Client: Which surface of the target, a glutaredoxin domain-containing protein, does this 87-residue minibinder cover?

The target sequence is: MNYVKVKVYATTTCPYCTMIADWLTDKKVAFEKILVDQDQKAAIDMVRRTGQMGVPVTEIVLKDGKSEFIIGFNQPQLAYLLGV

The starting binder is: DDEEDEFIFRFFSKSMAVSKSKTPEEFSRNMRKAIRYVRKKIEESDDDRYVRFLKKLMRQFLRYFFDGHQRRFGEEFFREYREIFNQ

Modelled complex:
């Protein structure tokens, strides 16, 4: 596992965002939930770095400071990058 | 830059409003508002890098809403969109 932080970009009412949070909790992966409908700076950052105009987006921050972004609820890619 | 950040956030906010649409009429109206908003910025901009970025945002915006999740609401609008945007 070469990651140091997991961030889930979400909104207050997003069902798929809840599914990712539940999946990460089940896998015992700590994460920060970022509510982009309540945090303008976070929303802009997400859009600039990913081009995505919607959620969920999962950011996996690696030990070297670089990030991998997973668009939508892609369990195989999440499991692979998180080593679960 | 602050002006680009303001545009990005307003476009993102319009995308969230589309997500909250409850009827085909609301969906179409909100989609047209969002598309008009980004298209106007593209037409006003002289910066090729920014124009390419804005076009990418518009494509990702359309993909997000037409890719299987709101097929009924978006299908007729997507047809009209092709005619309007010459794509």

Consultant: It covers a target helix bearing Gln40, Ala43, Ile44, Val47 and Arg48, along with the flanking loops, one of which holds Met53. The binder meets this surface with its first and third helices. All structures and changes in binding discussed here are computed predictions, with no measurement behind them.

Client: The first mutant is M16R+K56R. Binder Met16 grazes target Thr11, Met53 and Gly54, while binder Lys56 has no lasting contact. Can you tell me whether the pair improves or worsens binding?

Consultant: It is predicted to worsen it greatly, so the starting design remains the running best. The new Arg16 forms a salt bridge with target Asp37, Arg56 finds no partner, and binder Phe9 loses target Ala43. These contacts don't explain so large a drop.

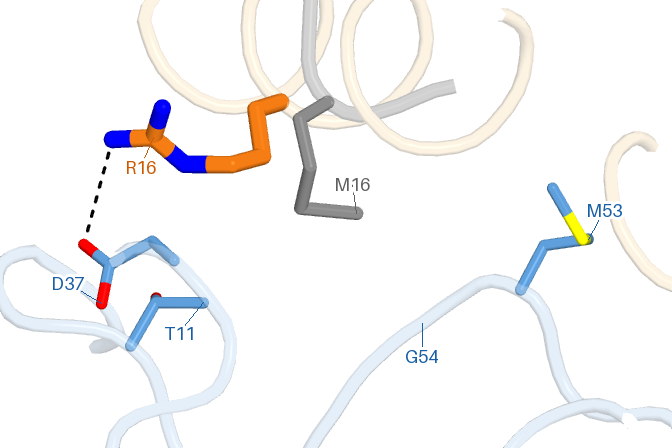
Binder mutation M16R near target Thr11, Asp37, Met53 and Gly54, with the old side chain gray, the new one orange and target residues blue. Only one of the repeated predictions is pictured each time, with dashes for its possible hydrogen bonds; the description keeps to bonds found in a majority of the models.

Client: In D5N+F9Y+F53H, binder Asp5 starts against target Ile44 and salt-bridged to Arg48. Binder Phe9 covers target Gln40, Ala43 and Ile44, and binder Phe53 leans on target Arg48. What would you expect this to do to binding, if anything?

Consultant: Probably weaken it. Tyr9 keeps the same neighbors, but Asn5 trades the salt bridge for a hydrogen bond and His53 disengages. Binder Glu4, Leu57 and Gln60 also lose their links to target Arg48, Val47 and Gln52, respectively. A looser hold on Arg48 is a plausible cause.

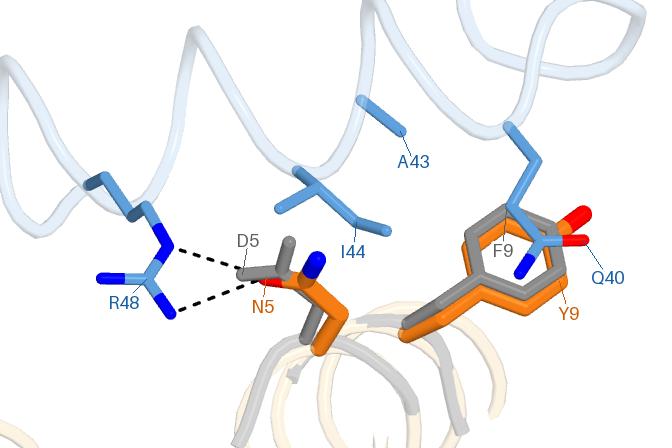
F9Y and D5N with target Gln40, Ala43, Ile44 and Arg48.

Client: Binder Phe11 and Phe61 both rest on target Met53. Is binding gained or reduced with F11I+F61Y?

Consultant: Sharply reduced, in the prediction. No reliable bound arrangement emerges, so there are no new contacts to read. A hydroxyl at binder position 61 may suit the greasy methionine surroundings poorly, but either mutation could be responsible.

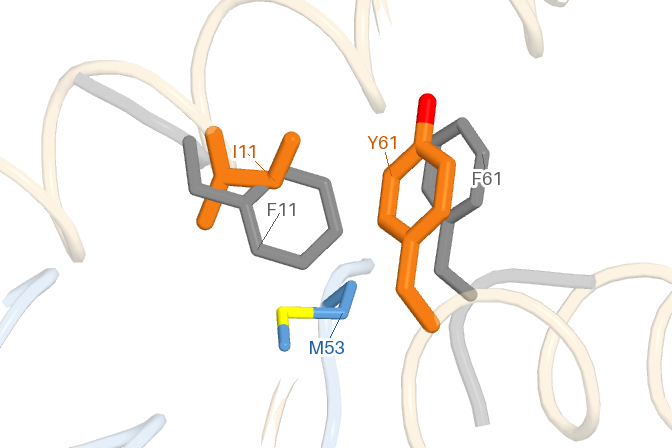
F11I and F61Y with target Met53.

Client: F9I+F12A+F61W replaces two rings we have met, plus binder Phe12, which nestles among target Val36, Ala43, Met46, Val47 and Met53. True or false: it strengthens binding.

Consultant: False; predicted binding gets much weaker. Ala12 makes no stable contact, Ile9 misses target Ala43, and Trp61 stays on target Met53. The binder shifts, picking up contacts with target Arg48 and Ile71 but losing hydrogen bonds to Met53 and Gln52. Removing the Phe12 ring probably leaves a hydrophobic hollow unfilled.

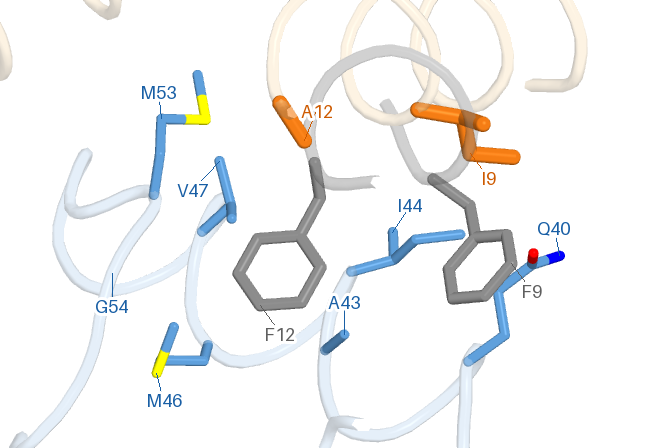
F12A and F9I with target Gln40, Ala43, Ile44, Met46, Val47 and Met53.

Client: Binder Tyr64 lies on target Gly54 and hydrogen-bonds to the Val55 backbone. So if I introduce D5S+F12M+Y64W, also altering an Arg48 partner and that nestled ring, does binding go down?

Consultant: Yes, modelled binding drops steeply, and the binder cannot be placed with confidence. Serine lacks aspartate's charge and methionine lacks phenylalanine's broad, rigid face, so several supports may weaken together.

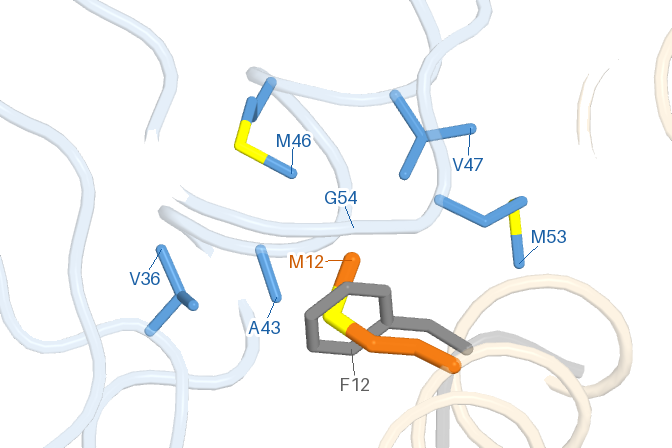
F12M with target Val36, Ala43, Met46, Val47 and Met53.

Client: Binder Ile8 sits against target Ile44, Val47 and Arg48, and binder Phe9 lies along the same target helix. Does I8R+F9I improve or worsen binding?

Consultant: It is expected to worsen it severely, leaving no trustworthy picture of the complex. My inference is that Arg8 brings positive charge into a hydrophobic patch beside the already positive target Arg48, though Ile9 may contribute.

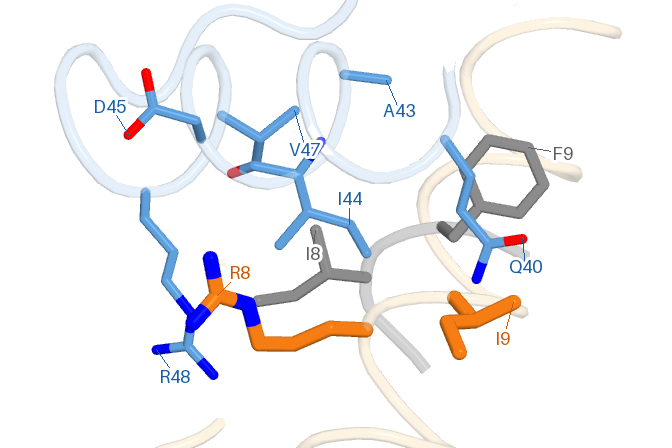
I8R and F9I, laid onto the earlier design's pose, with target Gln40, Ala43, Ile44, Val47 and Arg48.

Client: E4A+F9L changes binder Glu4, which salt-bridges to target Arg48, and the ring over target Gln40, Ala43 and Ile44. What would you expect for binding strength?

Consultant: Probably a weakening. Ala4 only brushes target Arg48, and Leu9 no longer reaches target Ala43, although binder Leu57 gains target Met53. Both the lost charge pair and the smaller side chain at position 9 could matter.

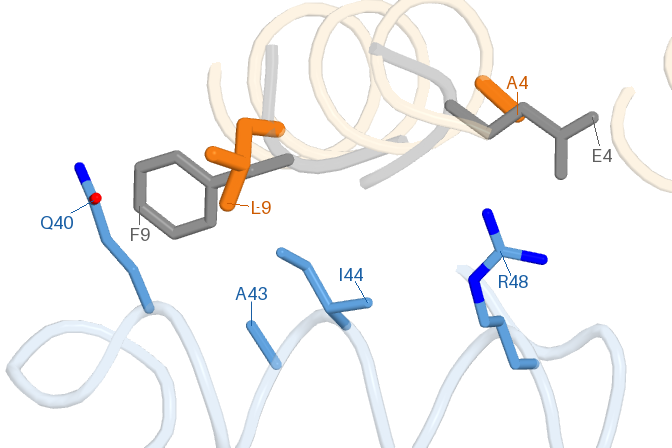
F9L and E4A with target Gln40, Ala43, Ile44 and Arg48.

Client: Binder Met16 makes only glancing contacts, while binder Gln60 touches target Gly51 and hydrogen-bonds to Gln52. Is binding gained or reduced with M16R+Q60N?

Consultant: Gained, by prediction, and this becomes the running best. Arg16 meets target Thr11 and salt-bridges to Asp37. Asn60 fits against target Gly51 and Gln52, hydrogen-bonding to the Gly51 backbone. Target Met53 gains binder Leu57 but loses its hydrogen bond to binder Ser15. The shorter amide may suit this loop, and the charge pair may help. Since M16R fares badly alongside K56R, its companion evidently matters.

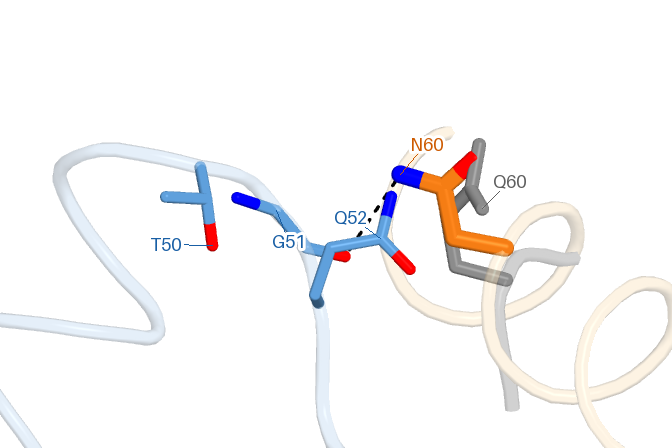
Q60N with target Thr50, Gly51 and Gln52.

Client: In that design, binder Phe9 still covers target Gln40, Ala43 and Ile44. Binder Lys22, in a loop, has no regular contact, and Lys56 skims target Thr50 and Gly51. True or false: F9Y+K22P+K56R strengthens binding.

Consultant: False; computed binding gets far weaker. The binder moves, Tyr9 retains only target Gln40, and neither Pro22 nor Arg56 engages. Proline might distort the binder's loop, but K56R is also a suspect.

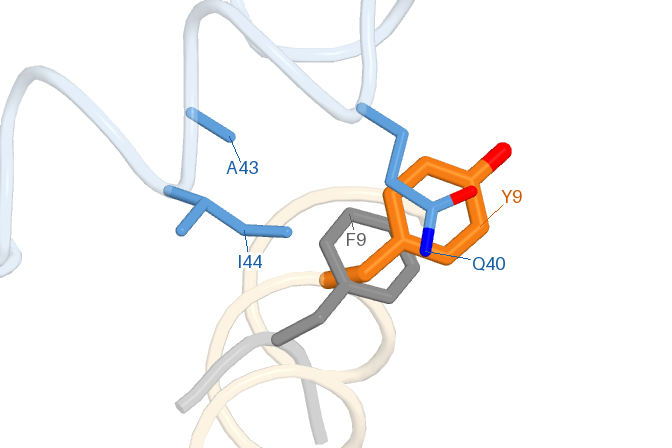
F9Y with target Gln40, Ala43 and Ile44.

Client: So if I introduce K56R+F61L, replacing that skimming lysine and a ring on target Met53, does binding go down?

Consultant: Yes, it is predicted to drop. Arg56 still skims target Thr50 and Gly51, Leu61 still meets target Met53, and binder Phe12 picks up target Val47. The contacts offer no clear explanation.

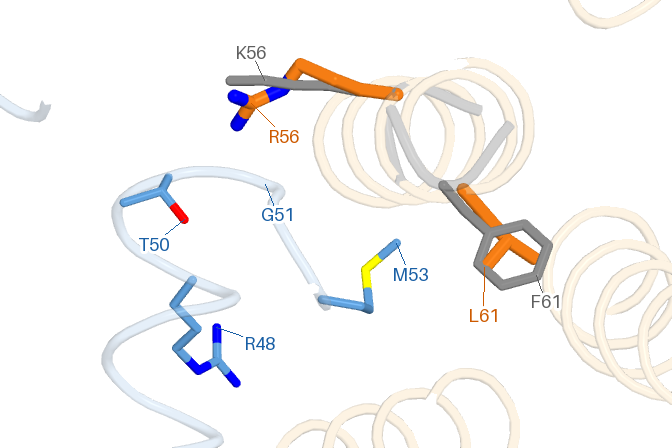
K56R and F61L with target Arg48, Thr50, Gly51 and Met53.

Client: F9Y+M31L changes the ring on target Gln40, Ala43 and Ile44, plus binder Met31, outside the interface in the second helix. Can you tell me whether it improves or worsens binding?

Consultant: Neither; it looks neutral in the prediction and isn't kept. Tyr9 holds all three contacts and Leu31 adds none. This site seems to accept either six-membered ring.

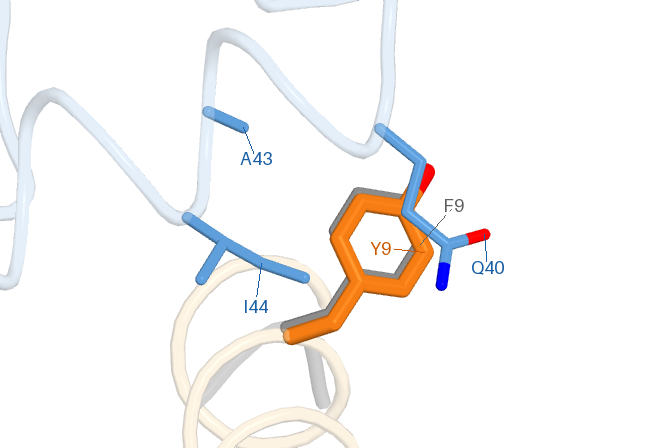
F9Y beside target Gln40, Ala43 and Ile44.

Client: Binder Lys56 grazes the target, Tyr64 holds target Gly54 and Val55, and binder Tyr81, in the fourth helix, has no partner there. What should K56R+Y64E+Y81I do to binding?

Consultant: Probably weaken it. Glu64 loses the backbone hydrogen bond and hardly reaches target Gly54, while Arg56 and Ile81 add nothing. The lost tyrosine contacts are tempting to blame, but every mutant containing K56R so far fares worse, and Y81I could disturb the binder's own packing.

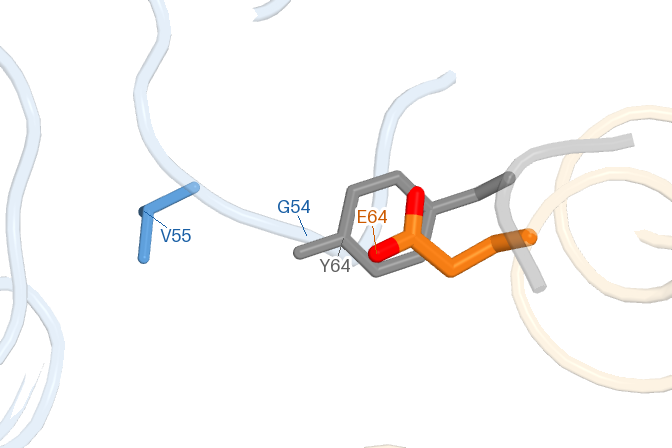
Y64E with target Gly54 and Val55.

Client: Binder Glu4 pairs with target Arg48, and binder Phe12 now sits against target Val36, Ala43 and Met53. Is binding gained or reduced with E4K+F12Y?

Consultant: Greatly reduced, as modelled. Lys4 loses the salt bridge and Tyr12 keeps only target Ala43. Binder Phe9 and Arg16 also let go of target Ala43 and Thr11, respectively. Likely causes are charge repulsion near target Arg48 and a hydroxyl crowding a nonpolar hollow.

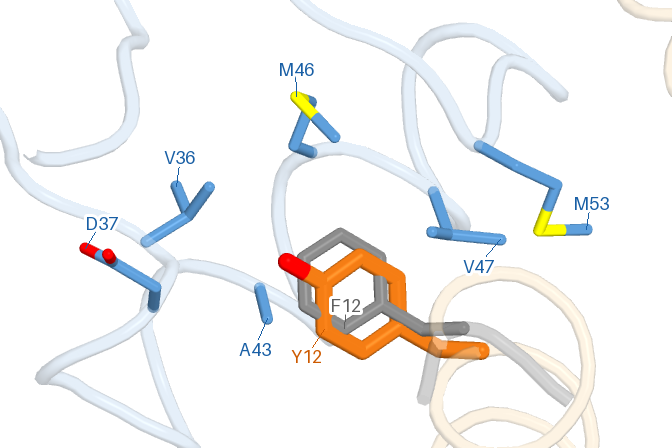
F12Y with target Val36, Asp37, Ala43, Met46, Val47 and Met53.

Client: Binder Phe9 lies on the target helix, binder Phe11 rests on target Met53, and binder Val38 makes no consistent contact. True or false: F9Y+F11A+V38L strengthens binding.

Consultant: True, predicted binding improves, and all three join M16R+Q60N in the running best. Tyr9 keeps the old ring's contacts, while Ala11 and Leu38 each lightly touch target Met53. Because F9Y looks neutral alongside M31L, repacking at binder positions 11 and 38 may be responsible, although the contacts show no obvious gain.

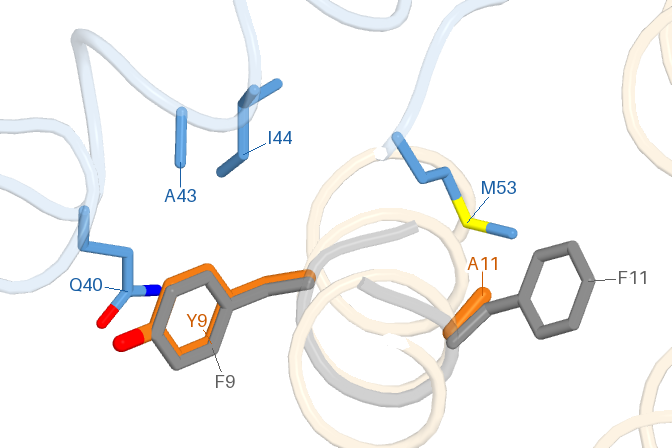
F9Y and F11A with target Gln40, Ala43, Ile44 and Met53.

Client: Binder Ser45 is in a loop outside the interface, and Tyr64 still holds target Gly54 and Val55. So if I add S45D+Y64E, does binding go down?

Consultant: No, it is predicted to hold steady, and the running best stays. Asp45 finds no partner, and Glu64 merely brushes target Gly54. The tyrosine's hydrogen bond therefore seems dispensable here.

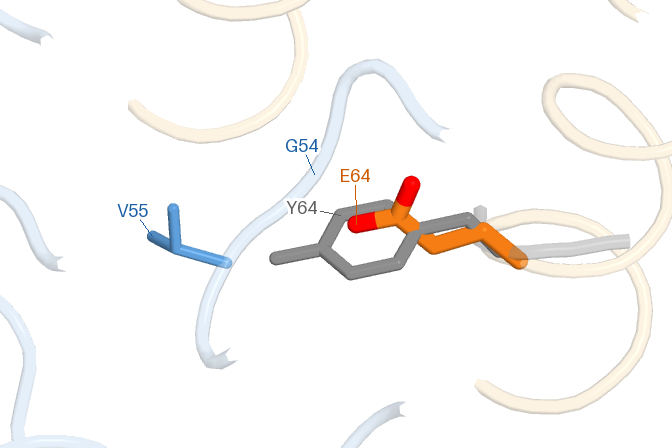
Y64E beside target Gly54 and Val55.

Client: Binder Asp1 grazes target Arg48, binder Phe61 meets target Met53, and binder Gln70 has no stable contact. Does D1S+F61L+Q70A improve or worsen binding?

Consultant: Neither; the computed effect looks neutral, so these aren't carried forward. Each replacement behaves like its predecessor at the interface. Leucine apparently supplies enough hydrophobic surface, which casts further suspicion on K56R in K56R+F61L, though the background differs.

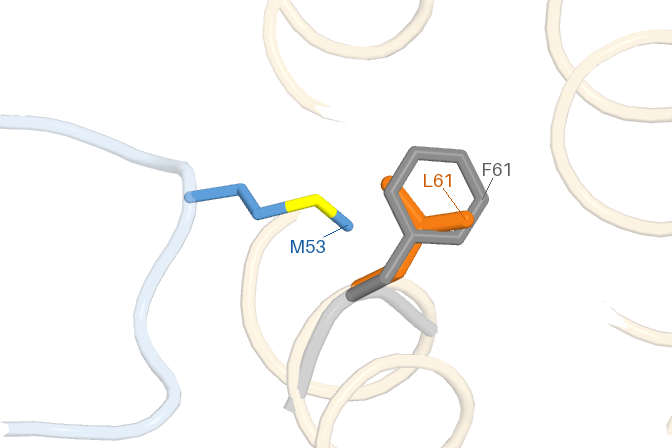
F61L with target Met53.

Client: Binder Tyr9 covers target Gln40, Ala43 and Ile44, and binder Arg16 salt-bridges to target Asp37. What would you expect Y9H+R16K to do to binding?

Consultant: Probably weaken it. His9 loses target Ala43, and Lys16 touches target Asp37 without the salt bridge. The smaller ring may cover too little, and arginine's forked tip may meet the carboxylate better than lysine's amine.

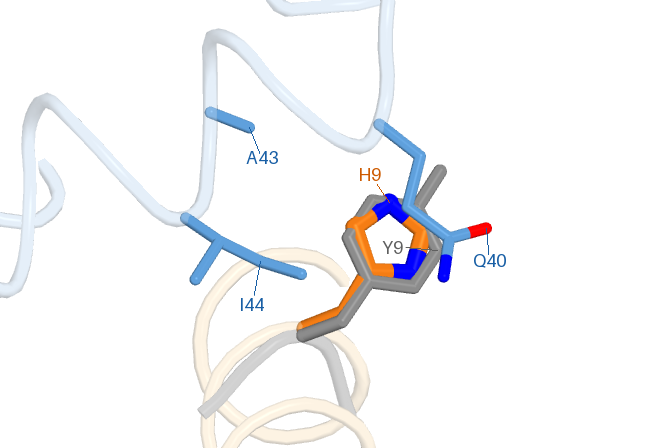
Y9H with target Gln40, Ala43 and Ile44.

Client: Binder Arg82, Glu83 and Phe85, in the fourth helix, have no lasting target contacts. Is binding gained or reduced with R82I+E83K+F85M?

Consultant: Neither; predicted binding is essentially unchanged, and the mutant isn't kept. The replacements also stay off the target, which probably explains it.

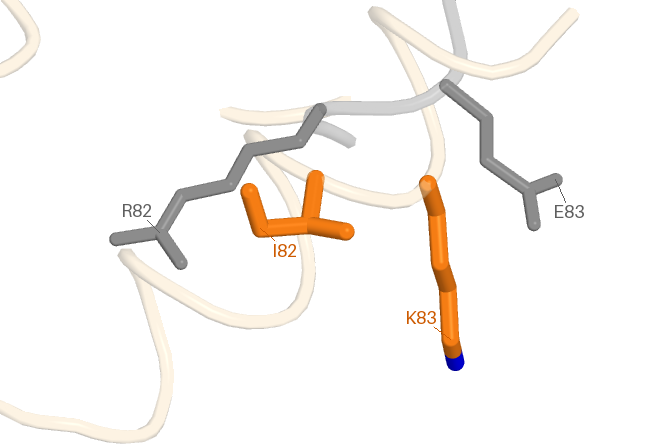
R82I and E83K, with no target residue close enough to be drawn.

Client: Which design is best overall?

Consultant: The one carrying F9Y+F11A+M16R+V38L+Q60N. It is predicted to bind far better than the start, with a confidently modelled interface.

Its sequence is: DDEEDEFIYRAFSKSRAVSKSKTPEEFSRNMRKAIRYLRKKIEESDDDRYVRFLKKLMRNFLRYFFDGHQRRFGEEFFREYREIFNQ

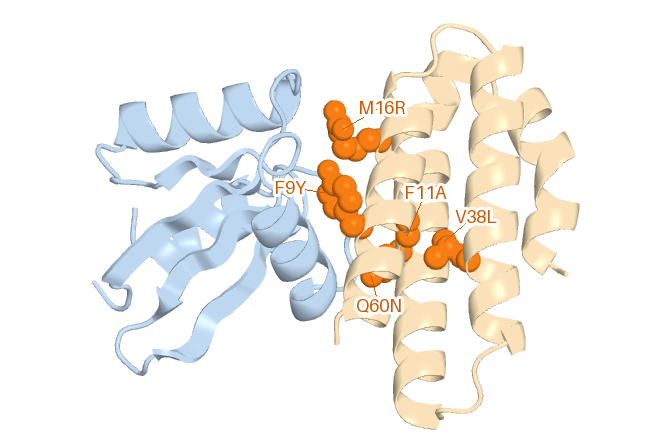
The whole final complex, with the target pale blue, the binder pale orange and side chains that differ from the start as orange spheres.

Client: What does this target want from a binder?

Consultant: The mutations come in groups, so individual roles are inferences. The predictions favor a hydrophobic center: binder Phe12 among target Val36, Ala43 and Met53, binder Ile8 on target Ile44 and Val47, and phenylalanine or tyrosine at binder position 9. Target Met53 is flanked by binder Leu57 and either phenylalanine or leucine at 61, with Ala11 and Leu38 favored in combination.

Around that center, they favor acidic binder residues at 4 and 5, plus Phe53, against target Arg48. They also favor binder Arg16 facing target Asp37, together with binder Asn60 on the target's Gly51 backbone. Binder position 64 and the end of the fourth helix appear more tolerant.

They argue against replacing binder Phe12, putting positive charge at 4 or 8, removing the acids, or shrinking the ring at 9. K56R is also best avoided, since it always accompanies weaker predicted binding, even though its contacts don't reveal why.